How can a binder grip a helical surface where a few nonpolar side chains lie among many charged ones? It must cover the greasy patches while accommodating carboxylates that are costly to strip of water. That was the problem posed by PTS sugar transporter subunit IIA from Acidobacteriota.

The target sequence was: MNGNGLETRLSRILDAECVRLGFRAATPDDAVERLLGPVLIREGFPPEAAASALEAIRNRERAGSTIVGNVALPHARVAGLKRIVASIGLNAEGVFESGPLATRVVLTFASPERATVEHLRFLAQVAQIFRADDVVPALLAAAGSGPGEVLEVLRARERA

The starting nanobody was: QVQLVESGGGLVQAGGSLRLSCTASGYTSSIVYTAWYRQAPGKERELVAAIFPLGGTYYADSVKGRFTISRDNTKNTVSLQMDSLKPEDTAVYYCNAGVARGSRLRFSEFWGQGTQVTVSS

Here is the predicted structure of the unmutated complex.
């Protein structure tokens, strides 16, 4: 759990609308926008604030991409958030048209600007989940049954 | 500077469809979002749908499954296809766009003049 009351468990942060099956995007930048843009607006950002937050994530990714176990993890801390928000895209045939073509899962997230410890703890927990060689195959198999089953696989893989 | 011109409003019976268009001119390569808002008489303006340059979209819960926002980059046009219209969709619809100022972290907002949509029972 976390020290500031922020939720940091991936399966509790994701909901079914934030699990995109058969997901494909041209590049990682496209994926961040398609996956997280609507989530930011749902979280209460007006479109201009959501656009600013998306640019912050892309800028952070230009400084150094984060990949764990063939999962792309675009992320940043952004102003205006009150909790960690995340979205995941899955595609057995690959999620990108260009860039890392072997990648079949993209998980993008944003954290409150001042929640540095919680941000790093969340990233470490996500990395621990995806370090296992069988988690991506399990998620892709669950995708055939729907977003709820994907969330159940993630819940089974979380550790306290 | 960006100028936004809406078209496609009108009167339609409940269950019908309309397609709104918002055509942008000026420095359109700097647009970082386009949105549709609506305002019914006596109510606050509300966000209906938004689209980002690389195709991310948002819809308000009241219009999900009935409205579709799309972009034609060759014509600098953002459209709102409105299907299964209801009397409560009656409002003036406004096109809104943010235009980056230097860095893409600060924006100027531009608004169209609005187009009336009236849905009769």
């Amino acid at each position: 759990m976390n020290g500031n009351g922020l939720e940091t468990r991936l399966s509790r942060i994701l909901d079914a609308e934030c699990v995109r099956l058969g997901f494909r995007a041209a590049t990682p930048d496209d994926a961040v926008e398609r996956l997280l843009g609507p989530v930011l607006i749902r979280e209460g950002f007006p479109p201009e604030a959501a656009a600013s937050a998306l640019e912050a994530i892309r800028n952070r990714e230009r400084a150094g991409s984060t990949i764990v176990g063939n999962v792309a993890l675009p992320h940043a801390r952004v102003a205006g958030l009150k909790r960690i928000v995340a979205s995941i895209g899955l595609n057995a045939e690959g999620v990108f048209e260009s860039g890392p073509l072997a990648t079949r899962v993209v998980l993008t997230f944003a954290s409150p600007e001042r929640a540095t410890v919680e941000h790093l703890r969340f990233l470490a927990q996500v990395a621990q989940i995806f370090r296992a060689d069988d988690v991506v195959p399990a998620l892709l198999a669950a995708a055939g049954s729907g977003p709820g089953e994907v969330l159940e696989v993630l819940r089974a893989r979380e550790r306290a | 500077q960006v100028q936004l011109v809406e078209s496609g409003g009108g009167l339609v019976q409940a269950g019908g469809s309309l397609r709104l268009s918002c055509t942008a001119s000026g420095y359109t390569s700097s647009i970082v979002y386009t949105a549709w808002y609506r305002q019914a008489p006596g109510k606050e303006r509300e966000l209906v749908a938004a689209i980002f340059p690389l195709g991310g979209t948002y819809y308000a819960d009241s219009v999900k499954g009935r409205f579709t926002i799309s972009r034609d980059n060759t014509k600098n046009t953002v459209s709102l296809q409105m299907d299964s219209l209801k009397p409560e969709d009656t409002a003036v619809y406004y096109c809104n766009a943010g235009v980056a100022r230097g860095s893409r972290l600060r924006f100027s907002e531009f608004w169209g003049q609005g187009t009336q949509v009236t849905v009769s029972s």

Numbering ran sequentially along each chain, without an antibody scheme. Every structure and every change in binding came from a computational prediction, and none was measured.

## Glu109Gln

In the binder's CDR3 loop, Glu109 sat close to another negative charge, the target's Glu48. Replacing it with glutamine was predicted to be helpful. The amide formed a hydrogen bond to Glu48, though relief of repulsion may have mattered more. This variant became the running best.

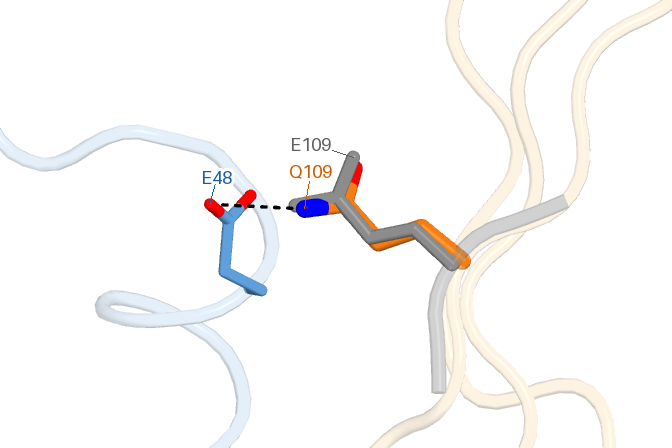
Glu109Gln is shown beside target Glu48, with the old side chain gray, the new one orange and the target residue blue. These views use one predicted model apiece and draw its polar contacts as dashes; the text goes by what most predictions agree on, which may be fewer bonds.

## Pro53Lys and Phe107Ile

Pro53 in CDR2 only grazed target Glu33, while Phe107 in CDR3 rested against target Glu48 and Ala51. Together, the mutations were predicted to be helpful, and both were carried forward. Lys53 still only grazed Glu33, Ile107 kept just the Glu48 contact, and binder Leu105 gained a backbone hydrogen bond to target Ser52. Neither mutation could be credited alone.

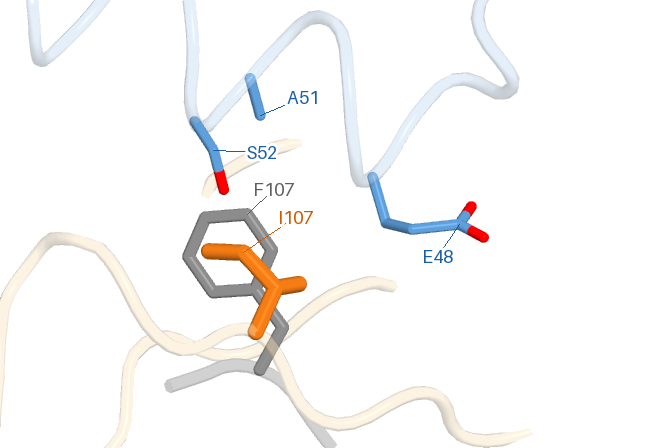
Phe107Ile is shown with target Glu48, Ala51 and Ser52.

## Leu54Trp

The binder's Leu54, in CDR2, lay against target Asp29, Asp30 and Glu33, with a backbone hydrogen bond to the last. Tryptophan was predicted to be very harmful, and leucine stayed. The ring met target Glu33, Arg34, Gly37 and Pro38, the nanobody shifted, and binder Phe52 lost touch with Glu33 and Gly37. The extra bulk probably unseated the loop.

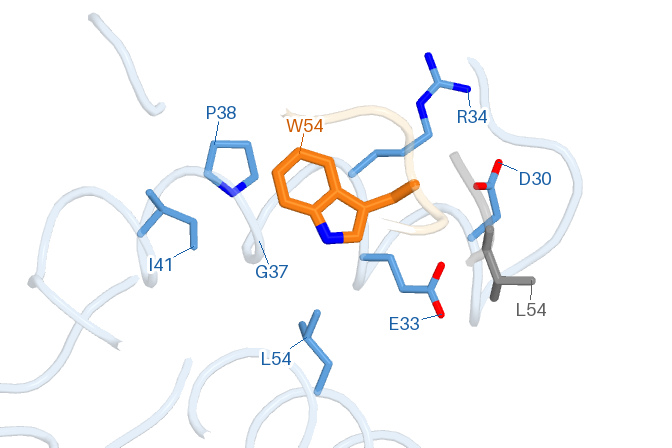
Leu54Trp is shown among target residues including Asp30, Glu33, Arg34, Gly37 and Pro38.

## Gly55Ser

Next along CDR2, Gly55 made a backbone hydrogen bond to target Glu33. Serine was predicted to be harmless, but offered no advance and was not kept. The bond survived, suggesting room for a small side chain.

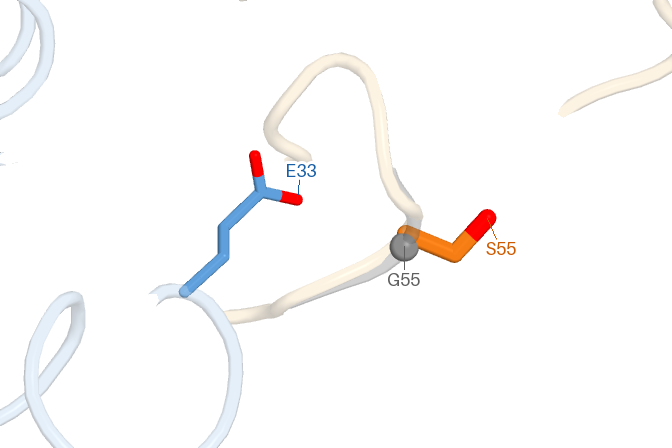
Gly55Ser is shown beside target Glu33.

## Arg104His

Arg104 in CDR3 touched target Glu55 and formed a salt bridge with it, but also lay near the target's positive Arg62. The prediction for histidine was neutral, leaving the running best unchanged. His104 touched Glu55 without the bridge, so losing an attraction and a repulsion may have balanced out.

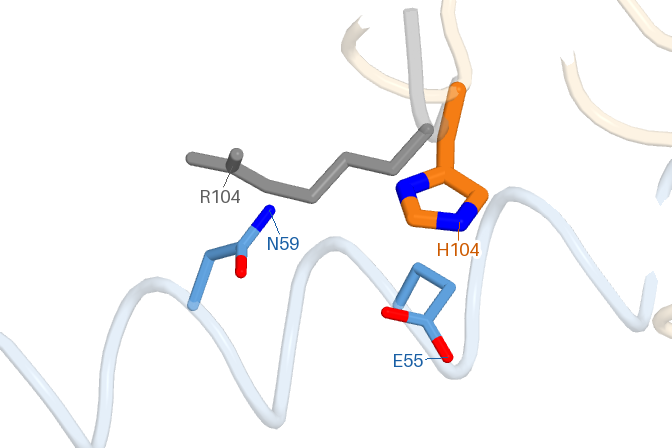
Arg104His is shown with target Glu55 and Asn59.

## Gly55Leu and Tyr58Thr

In CDR2, Gly55 supplied its backbone bond to target Glu33, and Tyr58 covered target Pro38 and Ile41. This pair was predicted to be very harmful and was dropped. Leu55 preserved the bond, but Thr58 reached only Ile41. Losing the broad ring was a plausible cause, although the leucine could have contributed.

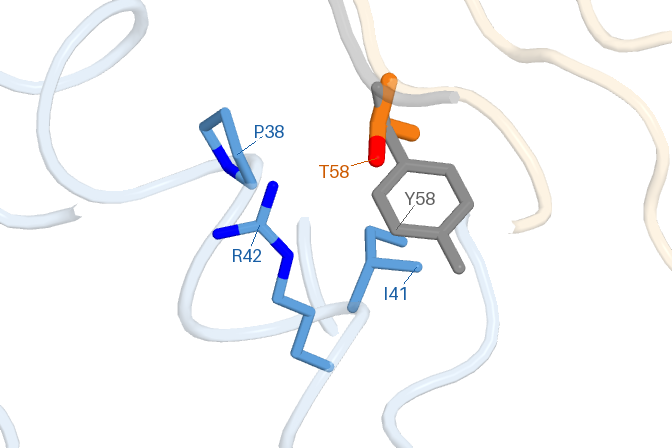
Tyr58Thr is shown with target Pro38, Ile41 and Arg42.

## Tyr58Lys

Here the binder's tyrosine over target Pro38 and Ile41 changed alone. Lysine was predicted to do great harm, and Tyr58 remained. Both contacts persisted, so they did not explain the result. A flexible, charged chain may simply have covered this nonpolar patch less well than a ring.

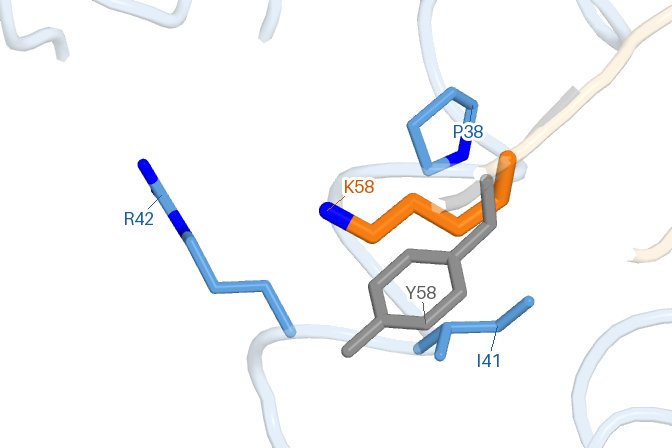
Tyr58Lys is shown with target Pro38, Ile41 and Arg42.

## Gly56Arg and Gln109Phe

Gly56 in CDR2 made a backbone hydrogen bond to target Glu33, while binder Gln109 touched and hydrogen-bonded to target Glu48. The combination was predicted to be severely harmful and was discarded. The nanobody could not be placed reliably, leaving no contacts to interpret. Arginine might have crowded CDR2, or phenylalanine might have suited the carboxylate poorly.

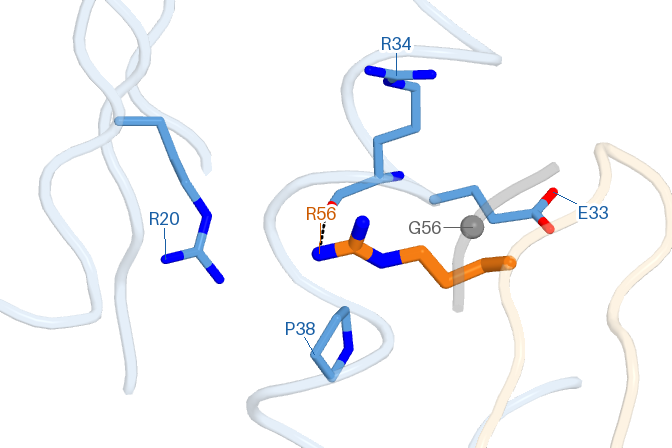
Gly56Arg is shown with target Arg20, Glu33, Arg34 and Pro38.

## Gly56Ala

This mutation added a methyl group to the same binder glycine, whose only contact was its backbone bond to target Glu33. It was predicted to be helpful and joined the running best. Alanine kept the bond and nestled against target Glu33 and Arg34, while binder Lys53 gained its own backbone bond to Glu33. The methyl probably filled a small gap and may have steadied the loop.

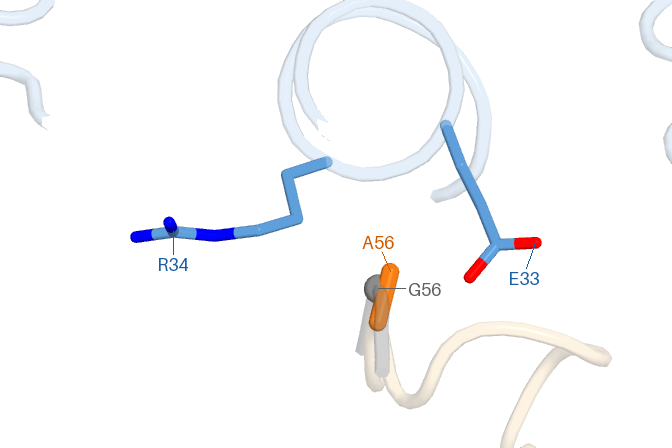
Gly56Ala is shown beside target Glu33 and Arg34.

## Tyr33Ser and Leu105His

Tyr33 in CDR1 leaned on target Pro47 and Glu48. Leu105 in CDR3 touched target Glu55 and Ala56 and made a backbone bond to target Ser52. Changing both was predicted to be harmless, though neither mutation was retained. Ser33 kept only Pro47, and His105 found no stable partner. Binder Ala35 and Ala50 now met Pro47, perhaps compensating.

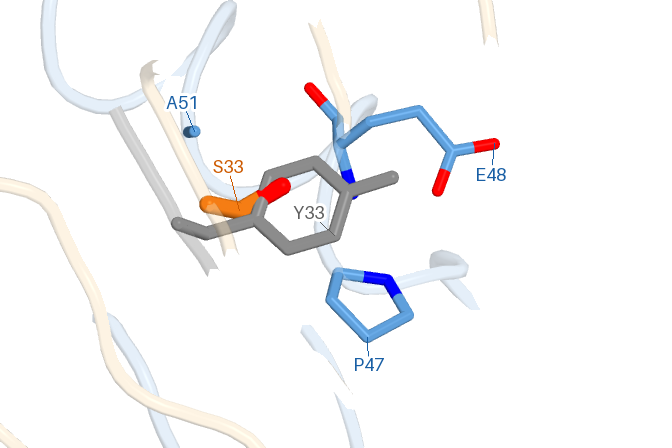
Tyr33Ser is shown with target Pro47, Glu48 and Ala51.

## Tyr33Ile

The binder's Tyr33, against target Pro47 and Glu48, next became isoleucine. Predicted binding hardly moved, and the running best stood. Ile33 touched target Pro47 and Ala51, suggesting that a smaller nonpolar group could replace the ring.

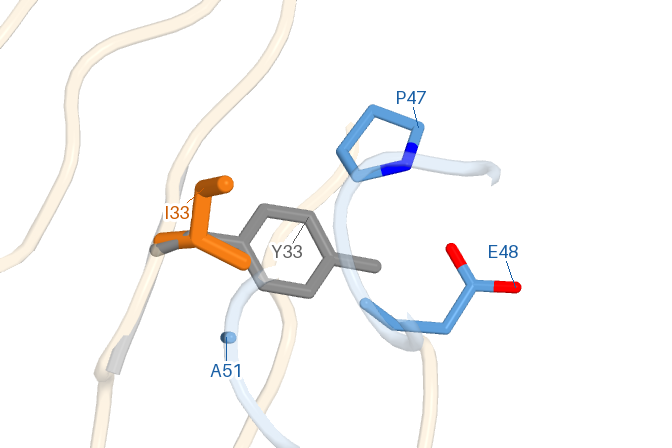
Tyr33Ile is shown with target Pro47, Glu48 and Ala51.

## Leu105Gly

This mutation removed the CDR3 side chain that lay on target Glu55 and Ala56. The loss was predicted to be harmless, but was not adopted. Glycine retained the backbone bond to target Ser52, and binder Ser103 gained one to target Asn59. The leucine's packing was apparently dispensable.

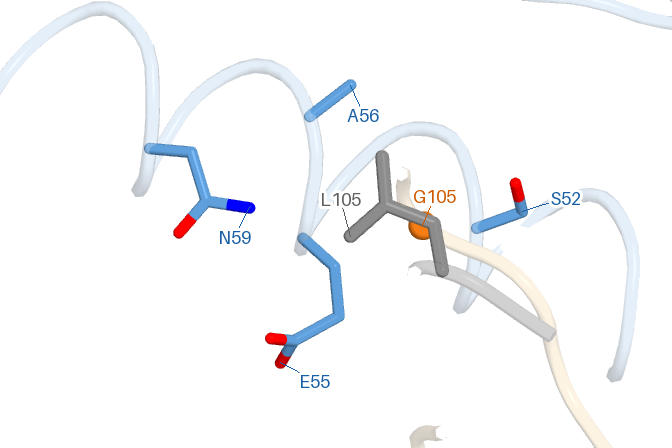
Leu105Gly is shown with target Ser52, Glu55, Ala56 and Asn59.

## Tyr58Trp

Binder Tyr58, covering target Pro38 and Ile41, was exchanged for a larger aromatic residue. The variant was predicted to be about level with the running best, which kept tyrosine. Trp58 held both contacts, as lysine had, so the nature of the side chain seemed to matter more than its reach.

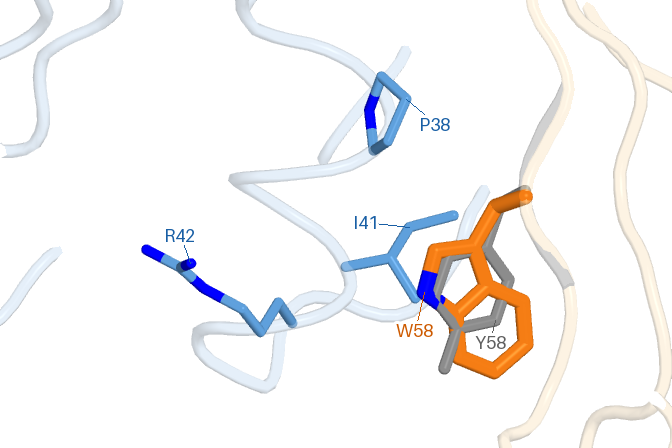
Tyr58Trp is shown with target Pro38, Ile41 and Arg42.

## Tyr33Leu

Leucine replaced the CDR1 tyrosine beside target Pro47 and Glu48. Predicted to be harmless but no better, it was set aside. Leu33 touched target Pro47 and Ala51, as isoleucine had. Binder Gln109 lost its hydrogen bond to Glu48, hinting that its earlier benefit came mainly from removing a charge.

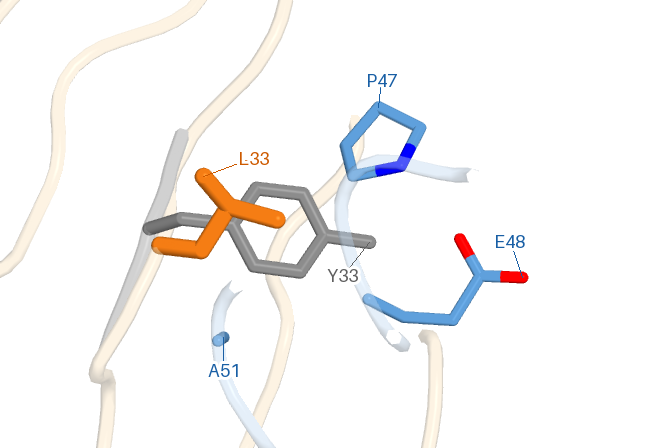
Tyr33Leu is shown with target Pro47, Glu48 and Ala51.

## Lys53Arg

Lys53 in CDR2 made a backbone bond to target Glu33 and sat near the target's positive Arg58. Arginine was predicted to make little difference, so lysine stayed. Arg53 kept the bond and added a salt bridge to target Glu55, but remained near Arg58. The cost of shedding water may have offset the new attraction.

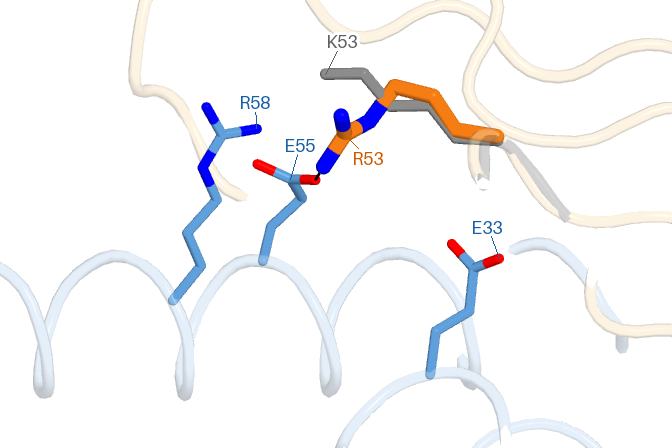
Lys53Arg is shown with target Glu33, Glu55 and Arg58.

## What the predictions favored

The best design overall carried Pro53Lys, Gly56Ala, Phe107Ile and Glu109Gln. Its interface was modelled with confidence, and its predicted binding was far better than the starting nanobody's.

Its sequence was: QVQLVESGGGLVQAGGSLRLSCTASGYTSSIVYTAWYRQAPGKERELVAAIFKLGATYYADSVKGRFTISRDNTKNTVSLQMDSLKPEDTAVYYCNAGVARGSRLRISQFWGQGTQVTVSS

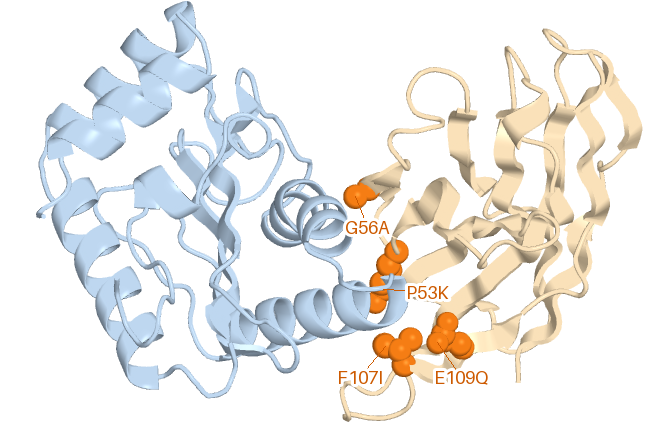
The whole complex is shown with the target pale blue, the binder pale orange and the mutated side chains as orange spheres.

In the models, CDR2 carried the interface. Binder Phe52, never varied, lay across a patch including target Gly37, Ile41, Ala50, Ala51 and Leu54, while binder residues 53 to 56 made backbone hydrogen bonds to target Glu33. Within that loop, the predictions favored leucine over tryptophan at 54, glycine or serine at 55, alanine at 56, and an aromatic ring at 58 over target Pro38 and Ile41.

They also favored neutral glutamine at binder position 109, facing target Glu48. Lysine at binder position 53 and isoleucine at 107 were supported only as a pair, with arginine serving equally at 53. Binder positions 33, 104 and 105 tolerated the changes tried. The predictions argued against an acid at 109, excess bulk at 54, losing the ring at 58, and combining arginine at 56 with phenylalanine at 109.